Tuning a nanobody against a Planctomycetota helix-turn-helix protein

A lone phenylalanine, the only one in its chain, sits just after a pair of glutamates on a helix at the site considered here. It belongs to the target, a DNA binding HTH domain-containing protein from a Planctomycetota bacterium, of which this sequence may be a single domain.

Target: MAAIIKNADIPVTKEEFNRAYTRVKIAYRKHKGNKIQMAKDLGISYHSVLQALRVYEKLGKKISLNKIPKSKS

Starting nanobody: QVQLQESGGGLVEAGGSLRLSCLGSGLIFSIEEMGWFRQAPGKEREFVASIRLSSGSTNYADSVKGRFTISRDNAKNTVYLQMSSLKPEDTAVYYCAGTLASGRMVWGQGTQVTVSS

Predicted structure:
């Protein structure tokens, strides 16, 4: 059998998705919602920043400029 | 989902140059580092070069230092491998790879590079 395994969609695990959320949230707050600066900081396109924010908002995890930190640990 | 798609492979004479491209799509904001690995027939896949997307920090295998340059175009979610001074031993399938936060790797399908003498 000469099966050539084509590139398949690679699912991102829940842990990986949540860690990416933390990175995006930190960048959003660091740059006070400036998406161009977020894109530069994260090393991705502006469009990908918009995608990230919308994906998380759709999942009920909208990122905002929250000044009160969550519990410390 | 994350997808990586390579392009730019082909046949080139020794001493020549090629530029490989890797386009990221899907949940690419989950990728923290991108790079290239290669696999010659009968050998294990080996590291070639990488770039950390946030900082632009690069890393190269000793065998390609001075000949290969990795770079990025963030606006296109694309990483490039500029290969120069190619040698027959550079012949391999070149795979784009992306590193997720967990350390897990996402792979492209590979693009063949063949260097003839």
């Amino acid at each position: 059998m000469a099966a050539i395994i084509k590139n398949a969609d690679i699912p991102v695990t829940k842990e990986e998705f949540n860690r990416a959320y933390t990175r995006v949230k930190i960048a959003y707050r660091k740059h006070k919602g400036n998406k161009i600066q977020m894109a530069k900081d994260l090393g991705i396109s502006y469009h990908s920043v918009l995608q990230a924010l919308r994906v998380y908002e759709k999942l009920g995890k909208k990122i905002s400029l929250n000044k009160i930190p969550k519990s410390k640990s | 989902q994350v997808q990586l798609q390579e392009s730019g492979g082909g046949l080139v004479e020794a001493g020549g140059s090629l530029r490989l491209s890797c386009l990221g799509s899907g949940l690419i904001f989950s990728i923290e580092e991108m790079g290239w690995f290669r696999q010659a027939p009968g050998k294990e896949r080996e590291f070639v070069a990488s770039i950390r997307l946030s900082s632009g920090s690069t890393n190269y295998a000793d065998s390609v230092k001075g000949r290969f340059t990795i770079s990025r175009d963030n606006a296109k979610n694309t990483v490039y491998l500029q290969m120069s001074s190619l040698k027959p031993e550079d012949t391999a399938v070149y795979y784009c790879a992306g590193t997720l936060a967990s350390g897990r790797m996402v792979w492209g399908q590979g693009t063949q590079v063949t260097v003839s003498s």

The structures and the effects on binding all come from a prediction model, so treat them as plausible guesses and not as measurements. Numbering runs sequentially along each chain, without an antibody scheme. Every mutation is in the binder, and each candidate is built on the running best and compared with it.

The first candidate combines Leu53Tyr in CDR2 with Arg104Lys in CDR3, and predicted binding is weaker. One mutation brings in an aromatic ring, and the other keeps a positive charge with fewer hydrogen bond donors. Neither the starting nanobody nor this candidate is placed reliably on the target, so contacts cannot explain the result.

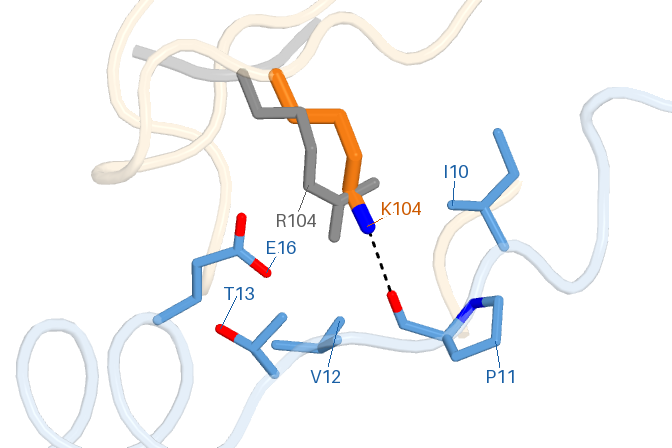
Arg104Lys, with the old side chain in gray, the new one in orange, and target residues including Pro11, Val12 and Glu16 in blue. Each close-up shows one of several predicted models, with close polar atoms joined by dashes; the description keeps to bonds found in a majority of the models.

Leu100Ile in CDR3 is expected to reduce affinity. The side chain stays hydrophobic while its branch moves closer to the backbone, but there is again no trustworthy complex to interpret.

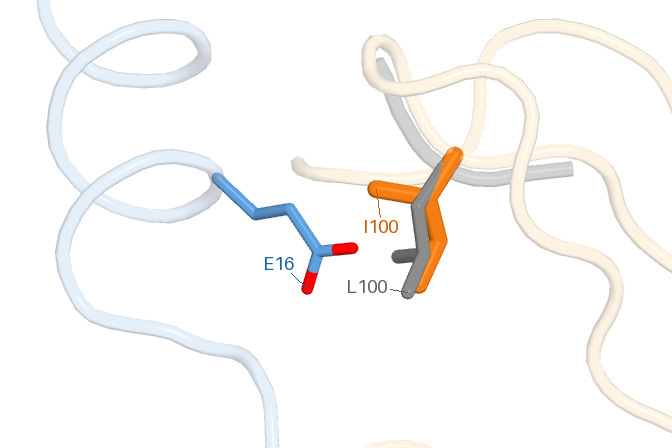
Leu100Ile beside target Glu16.

Phe29Val in CDR1 leaves predicted binding about the same and is not kept. With the binding mode unsettled both before and after, this says little about what the ring could do in a formed interface.

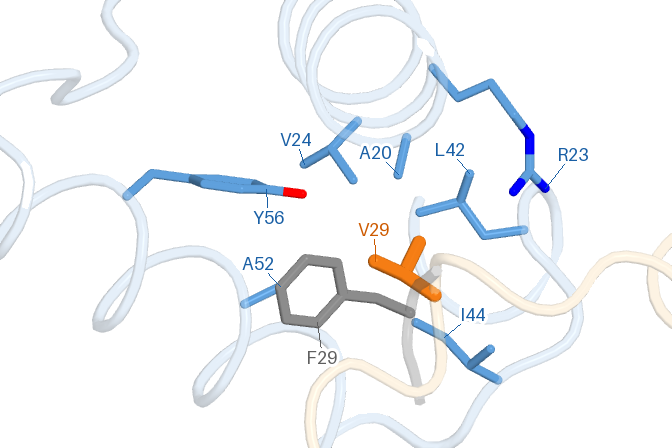
Phe29Val with target residues including Arg23, Ala52 and Tyr56.

With Ile28Thr, also in CDR1, predicted binding weakens. Threonine keeps the branched shape in a smaller, more polar form, although the docking is too uncertain to tie that to any contact.

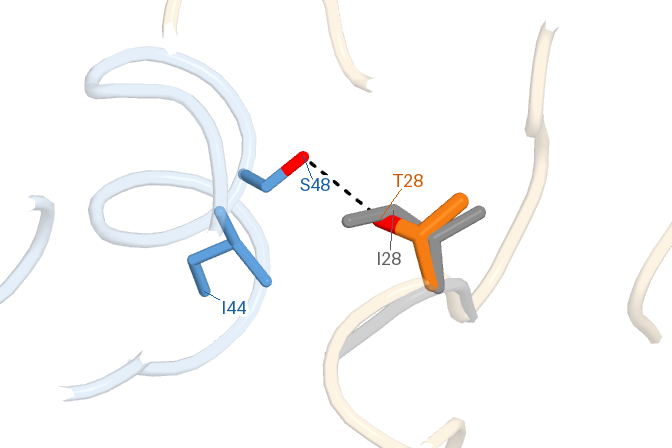
Ile28Thr near target Ile44 and Ser48.

Leu100Tyr and Met105Arg, both in CDR3, are together expected to enhance affinity greatly. The nanobody now takes up a defined position, with its Tyr100 lying against target Val12 in a loop and Glu16 in the adjoining helix. A broad ring with a polar tip plausibly suits this partly greasy, partly charged surface. Binder Arg105 has no consistent partner on the target, but it could act indirectly, so the credit goes to the pair. Both mutations enter the running best.

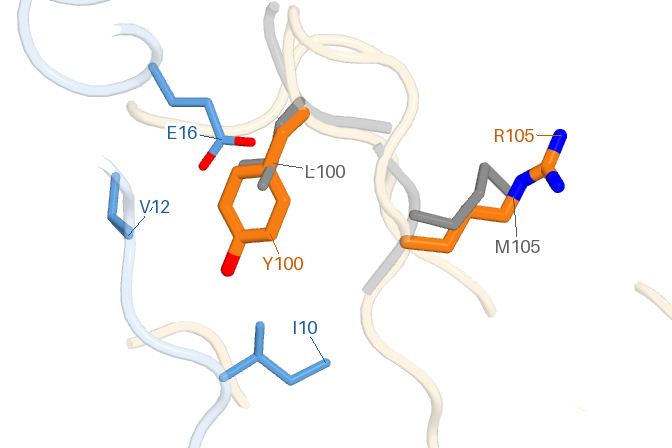
Leu100Tyr and Met105Arg with target Ile10, Val12 and Glu16.

Pairing Phe29Tyr with Arg104Ile makes predicted binding much weaker. In the running best, binder Phe29 nestles among target Phe17, Gln51, Ala52, Val55 and Tyr56, and makes a backbone hydrogen bond to target Arg23. Binder Arg104 forms a salt bridge with target Glu16 and a hydrogen bond to the backbone of Pro11. The candidate no longer docks reliably. Burying a hydroxyl at 29 may be costly, and an isoleucine side chain can make neither polar interaction, so either mutation could be responsible.

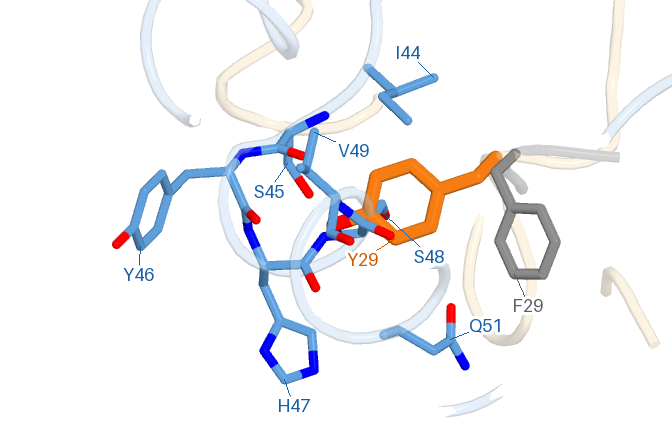
Phe29Tyr laid onto the earlier design's pose, with target residues including Ile44, Ser48 and Gln51.

Ser102Gly with Arg104Thr is expected to reduce affinity sharply. Binder Ser102 rests against target Glu16 and hydrogen bonds to it, whereas glycine only grazes Glu16 and Arg19. Threonine at 104 manages a hydrogen bond to Glu16 but gives up the salt bridge and the link to target Pro11. Framework Asn74 of the binder gains contact with target Ile44, which apparently cannot make up for the looser hold of CDR3 on the glutamate.

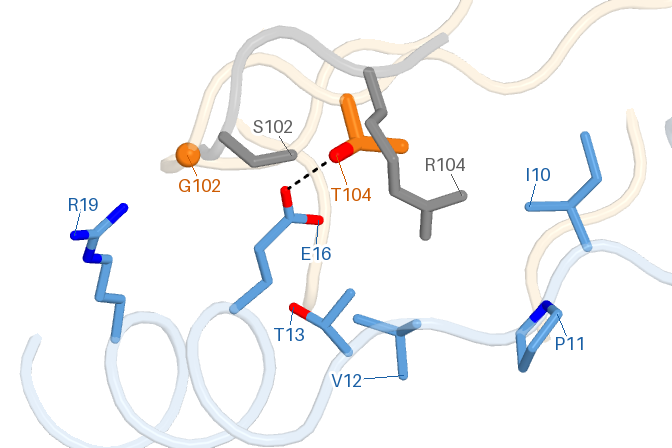
Ser102Gly and Arg104Thr with target residues including Pro11, Glu16 and Arg19.

Tyr100Leu restores the original residue while keeping Arg105, and predicted binding is weaker. Leucine still meets target Glu16 but no longer reaches Val12. Elsewhere, binder Leu27 picks up target Val12 and Phe17, and binder Phe29 loses target Val55. This isolates a benefit of the tyrosine, probably its greater reach. The candidate also retains a defined position that the start lacks, suggesting that Arg105 contributes something too.

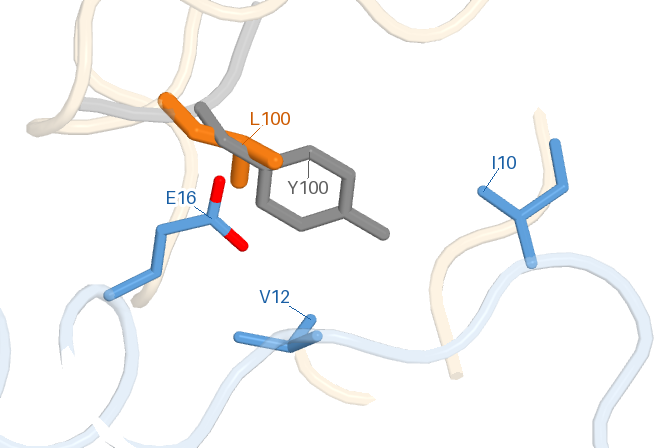
Tyr100Leu next to target Ile10, Val12 and Glu16.

For Glu32Met in CDR1 plus Leu53Pro in CDR2, predicted binding is far weaker. Binder Glu32 lies along target Arg23 and forms a salt bridge with it, while binder Leu53 covers target Gly43. After the mutations, no dependable arrangement remains. Methionine removes the complementary charge and proline may distort the loop, but the two effects cannot be separated here.

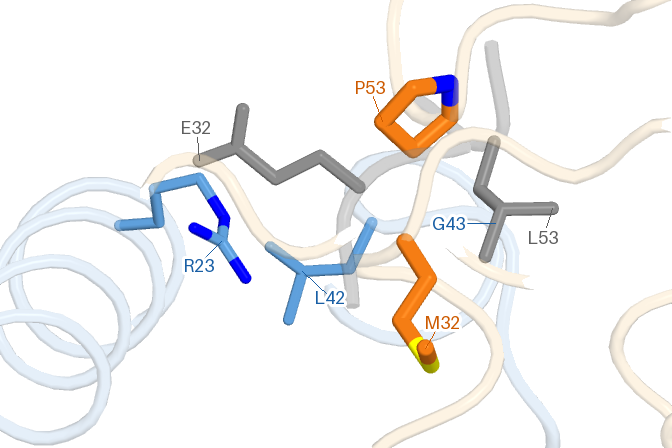
Glu32Met and Leu53Pro laid onto the earlier design's pose, with target Arg23, Leu42 and Gly43.

Phe29Val, this time with Glu32Leu, is expected to reduce affinity. Valine keeps the backbone hydrogen bond to target Arg23, but sits against target Val24, Leu42 and Ile44 in place of the ring's partners. Leucine at 32 still touches Arg23, without the salt bridge. Binder Leu27 gains target Ala52, and binder Ser54 loses target Leu42. Since Phe29Val alone is neutral in the undocked starting design, the cost may come from the lost charge, or from a ring that matters only once the interface has formed.

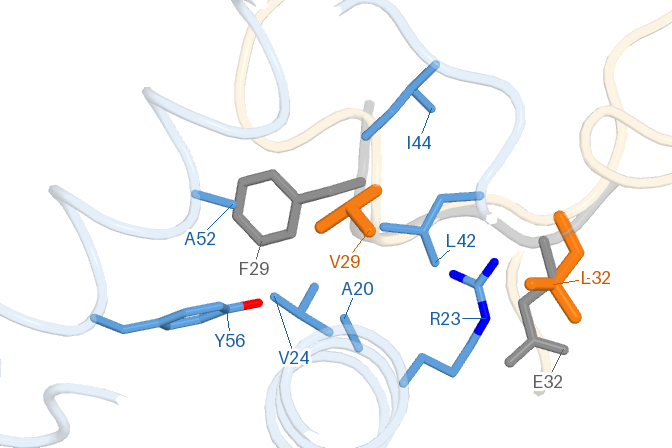
Phe29Val and Glu32Leu with target residues including Arg23, Val24, Leu42 and Ile44.

Ser30Phe in CDR1 makes predicted binding much stronger. Serine touches only target Val12, while phenylalanine spreads across Ile10, Val12, Glu16, Phe17 and Ala20. The likely reason is that the ring fills a largely hydrophobic corner between loop and helix that serine is too small and polar to cover. Its neighbors adjust: binder Leu27 gains target Ile10 and Gln51, and binder Asn74 gains target Ile44. In exchange, binder Phe29 lets go of target Phe17, and binder Ala101 loses a backbone hydrogen bond to target Arg19. Phe30 joins Tyr100 and Arg105 in the running best.

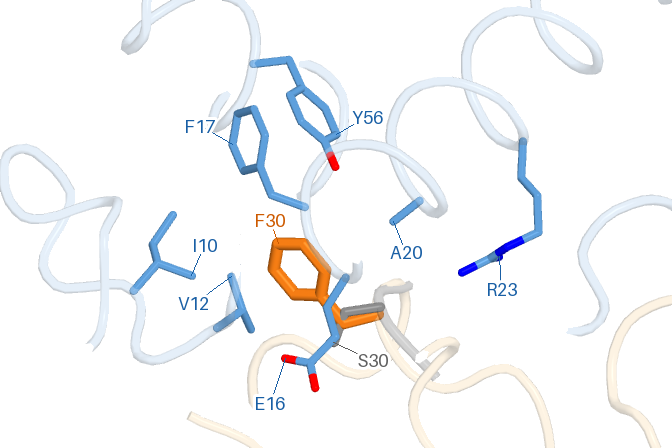
Ser30Phe with target residues including Ile10, Val12, Phe17 and Ala20.

Leu53Ile is expected to reduce affinity. Isoleucine still covers target Gly43, and binder Arg72 adds a hydrogen bond to that glycine's backbone, but binder Tyr100 loses target Val12. Branching nearer the backbone may nudge the nanobody enough to disturb another part of the interface.

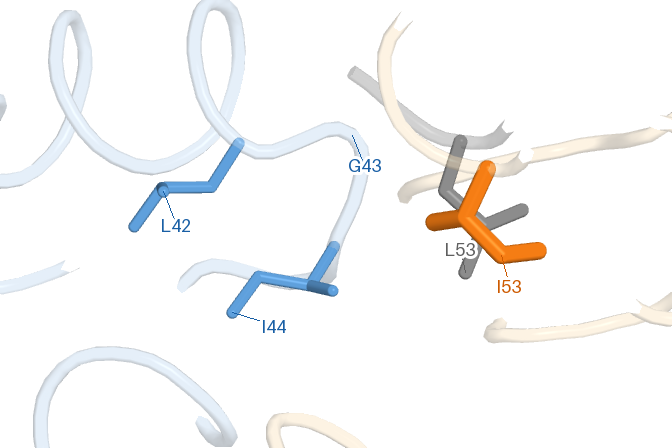
Leu53Ile beside target Leu42, Gly43 and Ile44.

With Ile31Ala in CDR1, predicted binding is much weaker. Binder Ile31 only brushes target Arg23, yet the alanine version cannot be placed with confidence. So faint a contact does not explain the loss. The isoleucine may instead brace the loop that presents Phe29, Phe30 and Glu32.

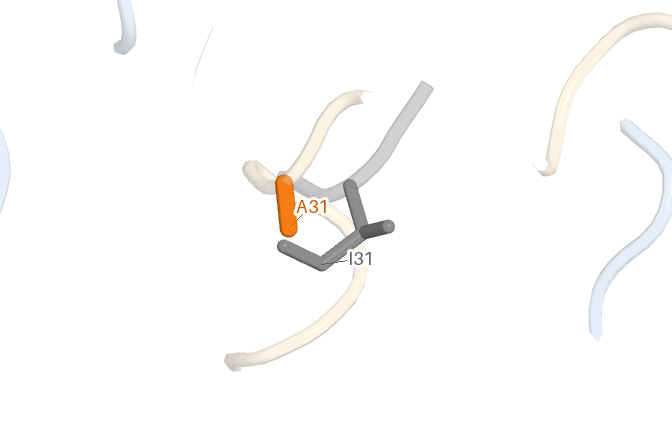
Ile31Ala, with no target residue close enough to be drawn.

Ile31Pro is expected to reduce affinity severely, and the defined docking disappears here too. Proline restricts the backbone and removes its amide hydrogen, which fits the idea that this position helps set the shape of CDR1.

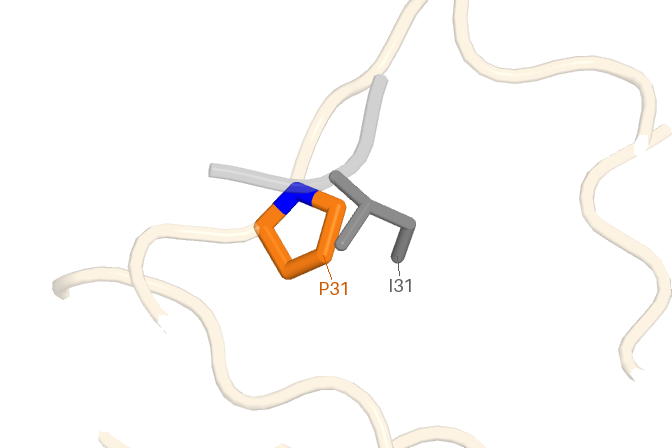
Ile31Pro, with no target residue near enough to show.

Ser102Asp leaves predicted binding far weaker. A hydroxyl that hydrogen bonds to target Glu16 becomes a carboxylate, and the complex is no longer well defined. Repulsion between the negative charges, together with the loss of a donor, is the natural inference.

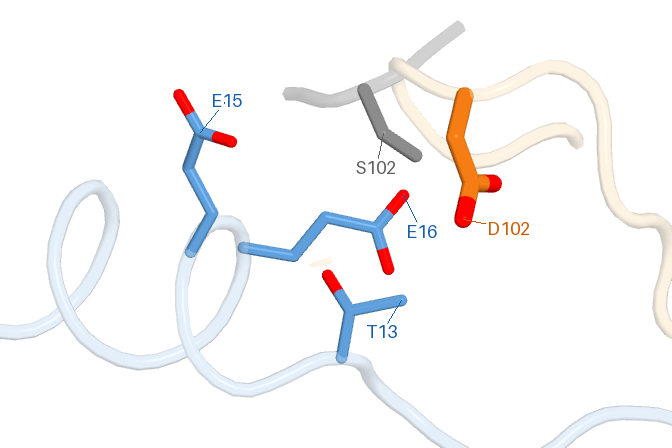
Ser102Asp near target Thr13, Glu15 and Glu16.

After Ile28Val, predicted binding is essentially unchanged. Isoleucine leans on target Ile44, while the shorter valine only skims Ile44, Ser48 and Gln51, and binder Tyr100 loses target Val12. A slightly smaller hydrophobe seems tolerated here. The result also cautions against blaming the Leu53Ile outcome on the lost Val12 contact alone. The running best keeps Ile28.

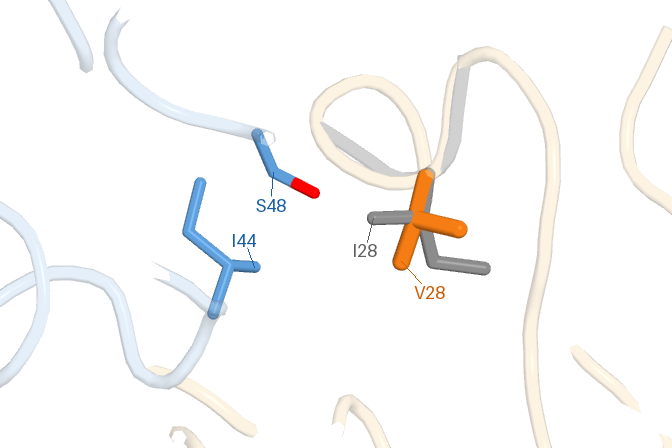
Ile28Val near target Ile44 and Ser48.

Ile31Thr is expected to reduce affinity by a wide margin. Threonine makes the same glancing contact with target Arg23 as isoleucine, so the interface offers no explanation. Taken with alanine and proline, it suggests that the binder needs hydrophobic bulk here for its own structure, and that branching alone is not enough.

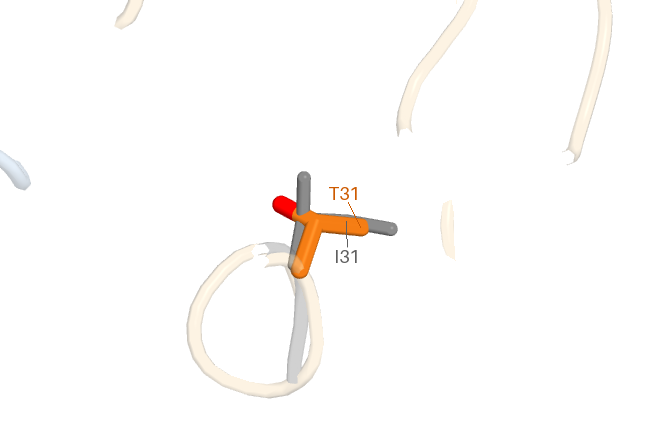
Ile31Thr, with no target residue within drawing range.

Combining Leu27Asn in CDR1 with Tyr100Lys gives much weaker predicted binding. Asparagine trades leucine's packing against target Ile10 and Gln51 for a hydrogen bond to Gln51. Lysine stays against target Glu16, adds a salt bridge to it and hydrogen bonds to the backbone of Pro11, but leaves Val12. New polar bonds must pay for the water they displace, and these probably fail to replace the lost hydrophobic cover. How the cost divides between the mutations is unknown.

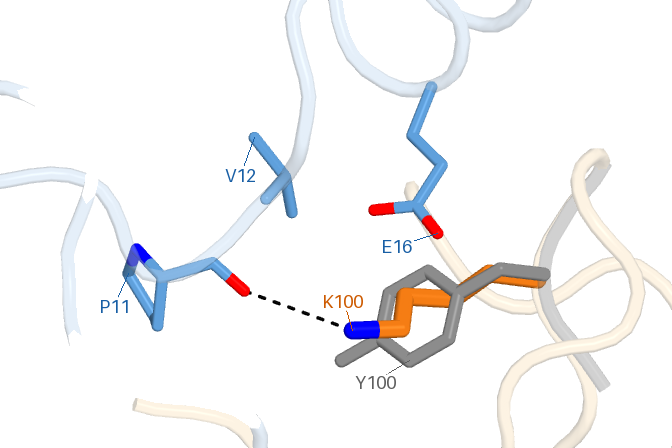
Tyr100Lys with target Pro11, Val12 and Glu16.

The best design overall carries Ser30Phe, Leu100Tyr and Met105Arg. Its predicted binding is much stronger than that of the start, and its interface is modelled with confidence.

Final nanobody: QVQLQESGGGLVEAGGSLRLSCLGSGLIFFIEEMGWFRQAPGKEREFVASIRLSSGSTNYADSVKGRFTISRDNAKNTVYLQMSSLKPEDTAVYYCAGTYASGRRVWGQGTQVTVSS

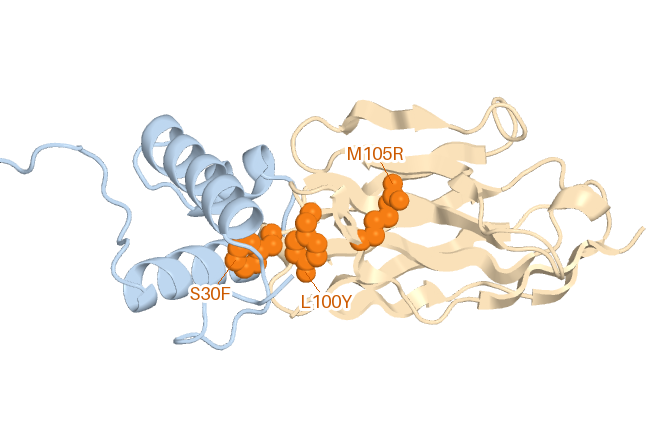
The whole final complex, with the target in pale blue, the binder in pale orange and the side chains that differ from the start as orange spheres.

For this target, the predictions favor an aromatic core. Binder Phe30 fills the corner around target Ile10, Val12, Phe17 and Ala20, binder Phe29 lies on the helix bearing Ala52, Val55 and Tyr56, and binder Tyr100 spans target Val12 and Glu16. Around that core they favor complementary polar groups, with binder Ser102 and Arg104 donating to target Glu16, and binder Glu32 pairing with target Arg19 and Arg23.

On the flanks, the favored design sets binder Leu27 against target Ile10, and binder Ile28, Leu53, Ser54, Asn74 and Asn77 along the target stretch from Leu42 to Ser48, although the serine and asparagines are never varied. Binder Ile31, and probably Arg105, are worth keeping despite having little direct contact. The predictions argue against an acid at 102, a small or polar residue at 31, and isoleucine at 53. Less directly, because those mutations come in pairs, they also discourage removing the salt bridges or trading hydrophobic packing for extra polar bonds.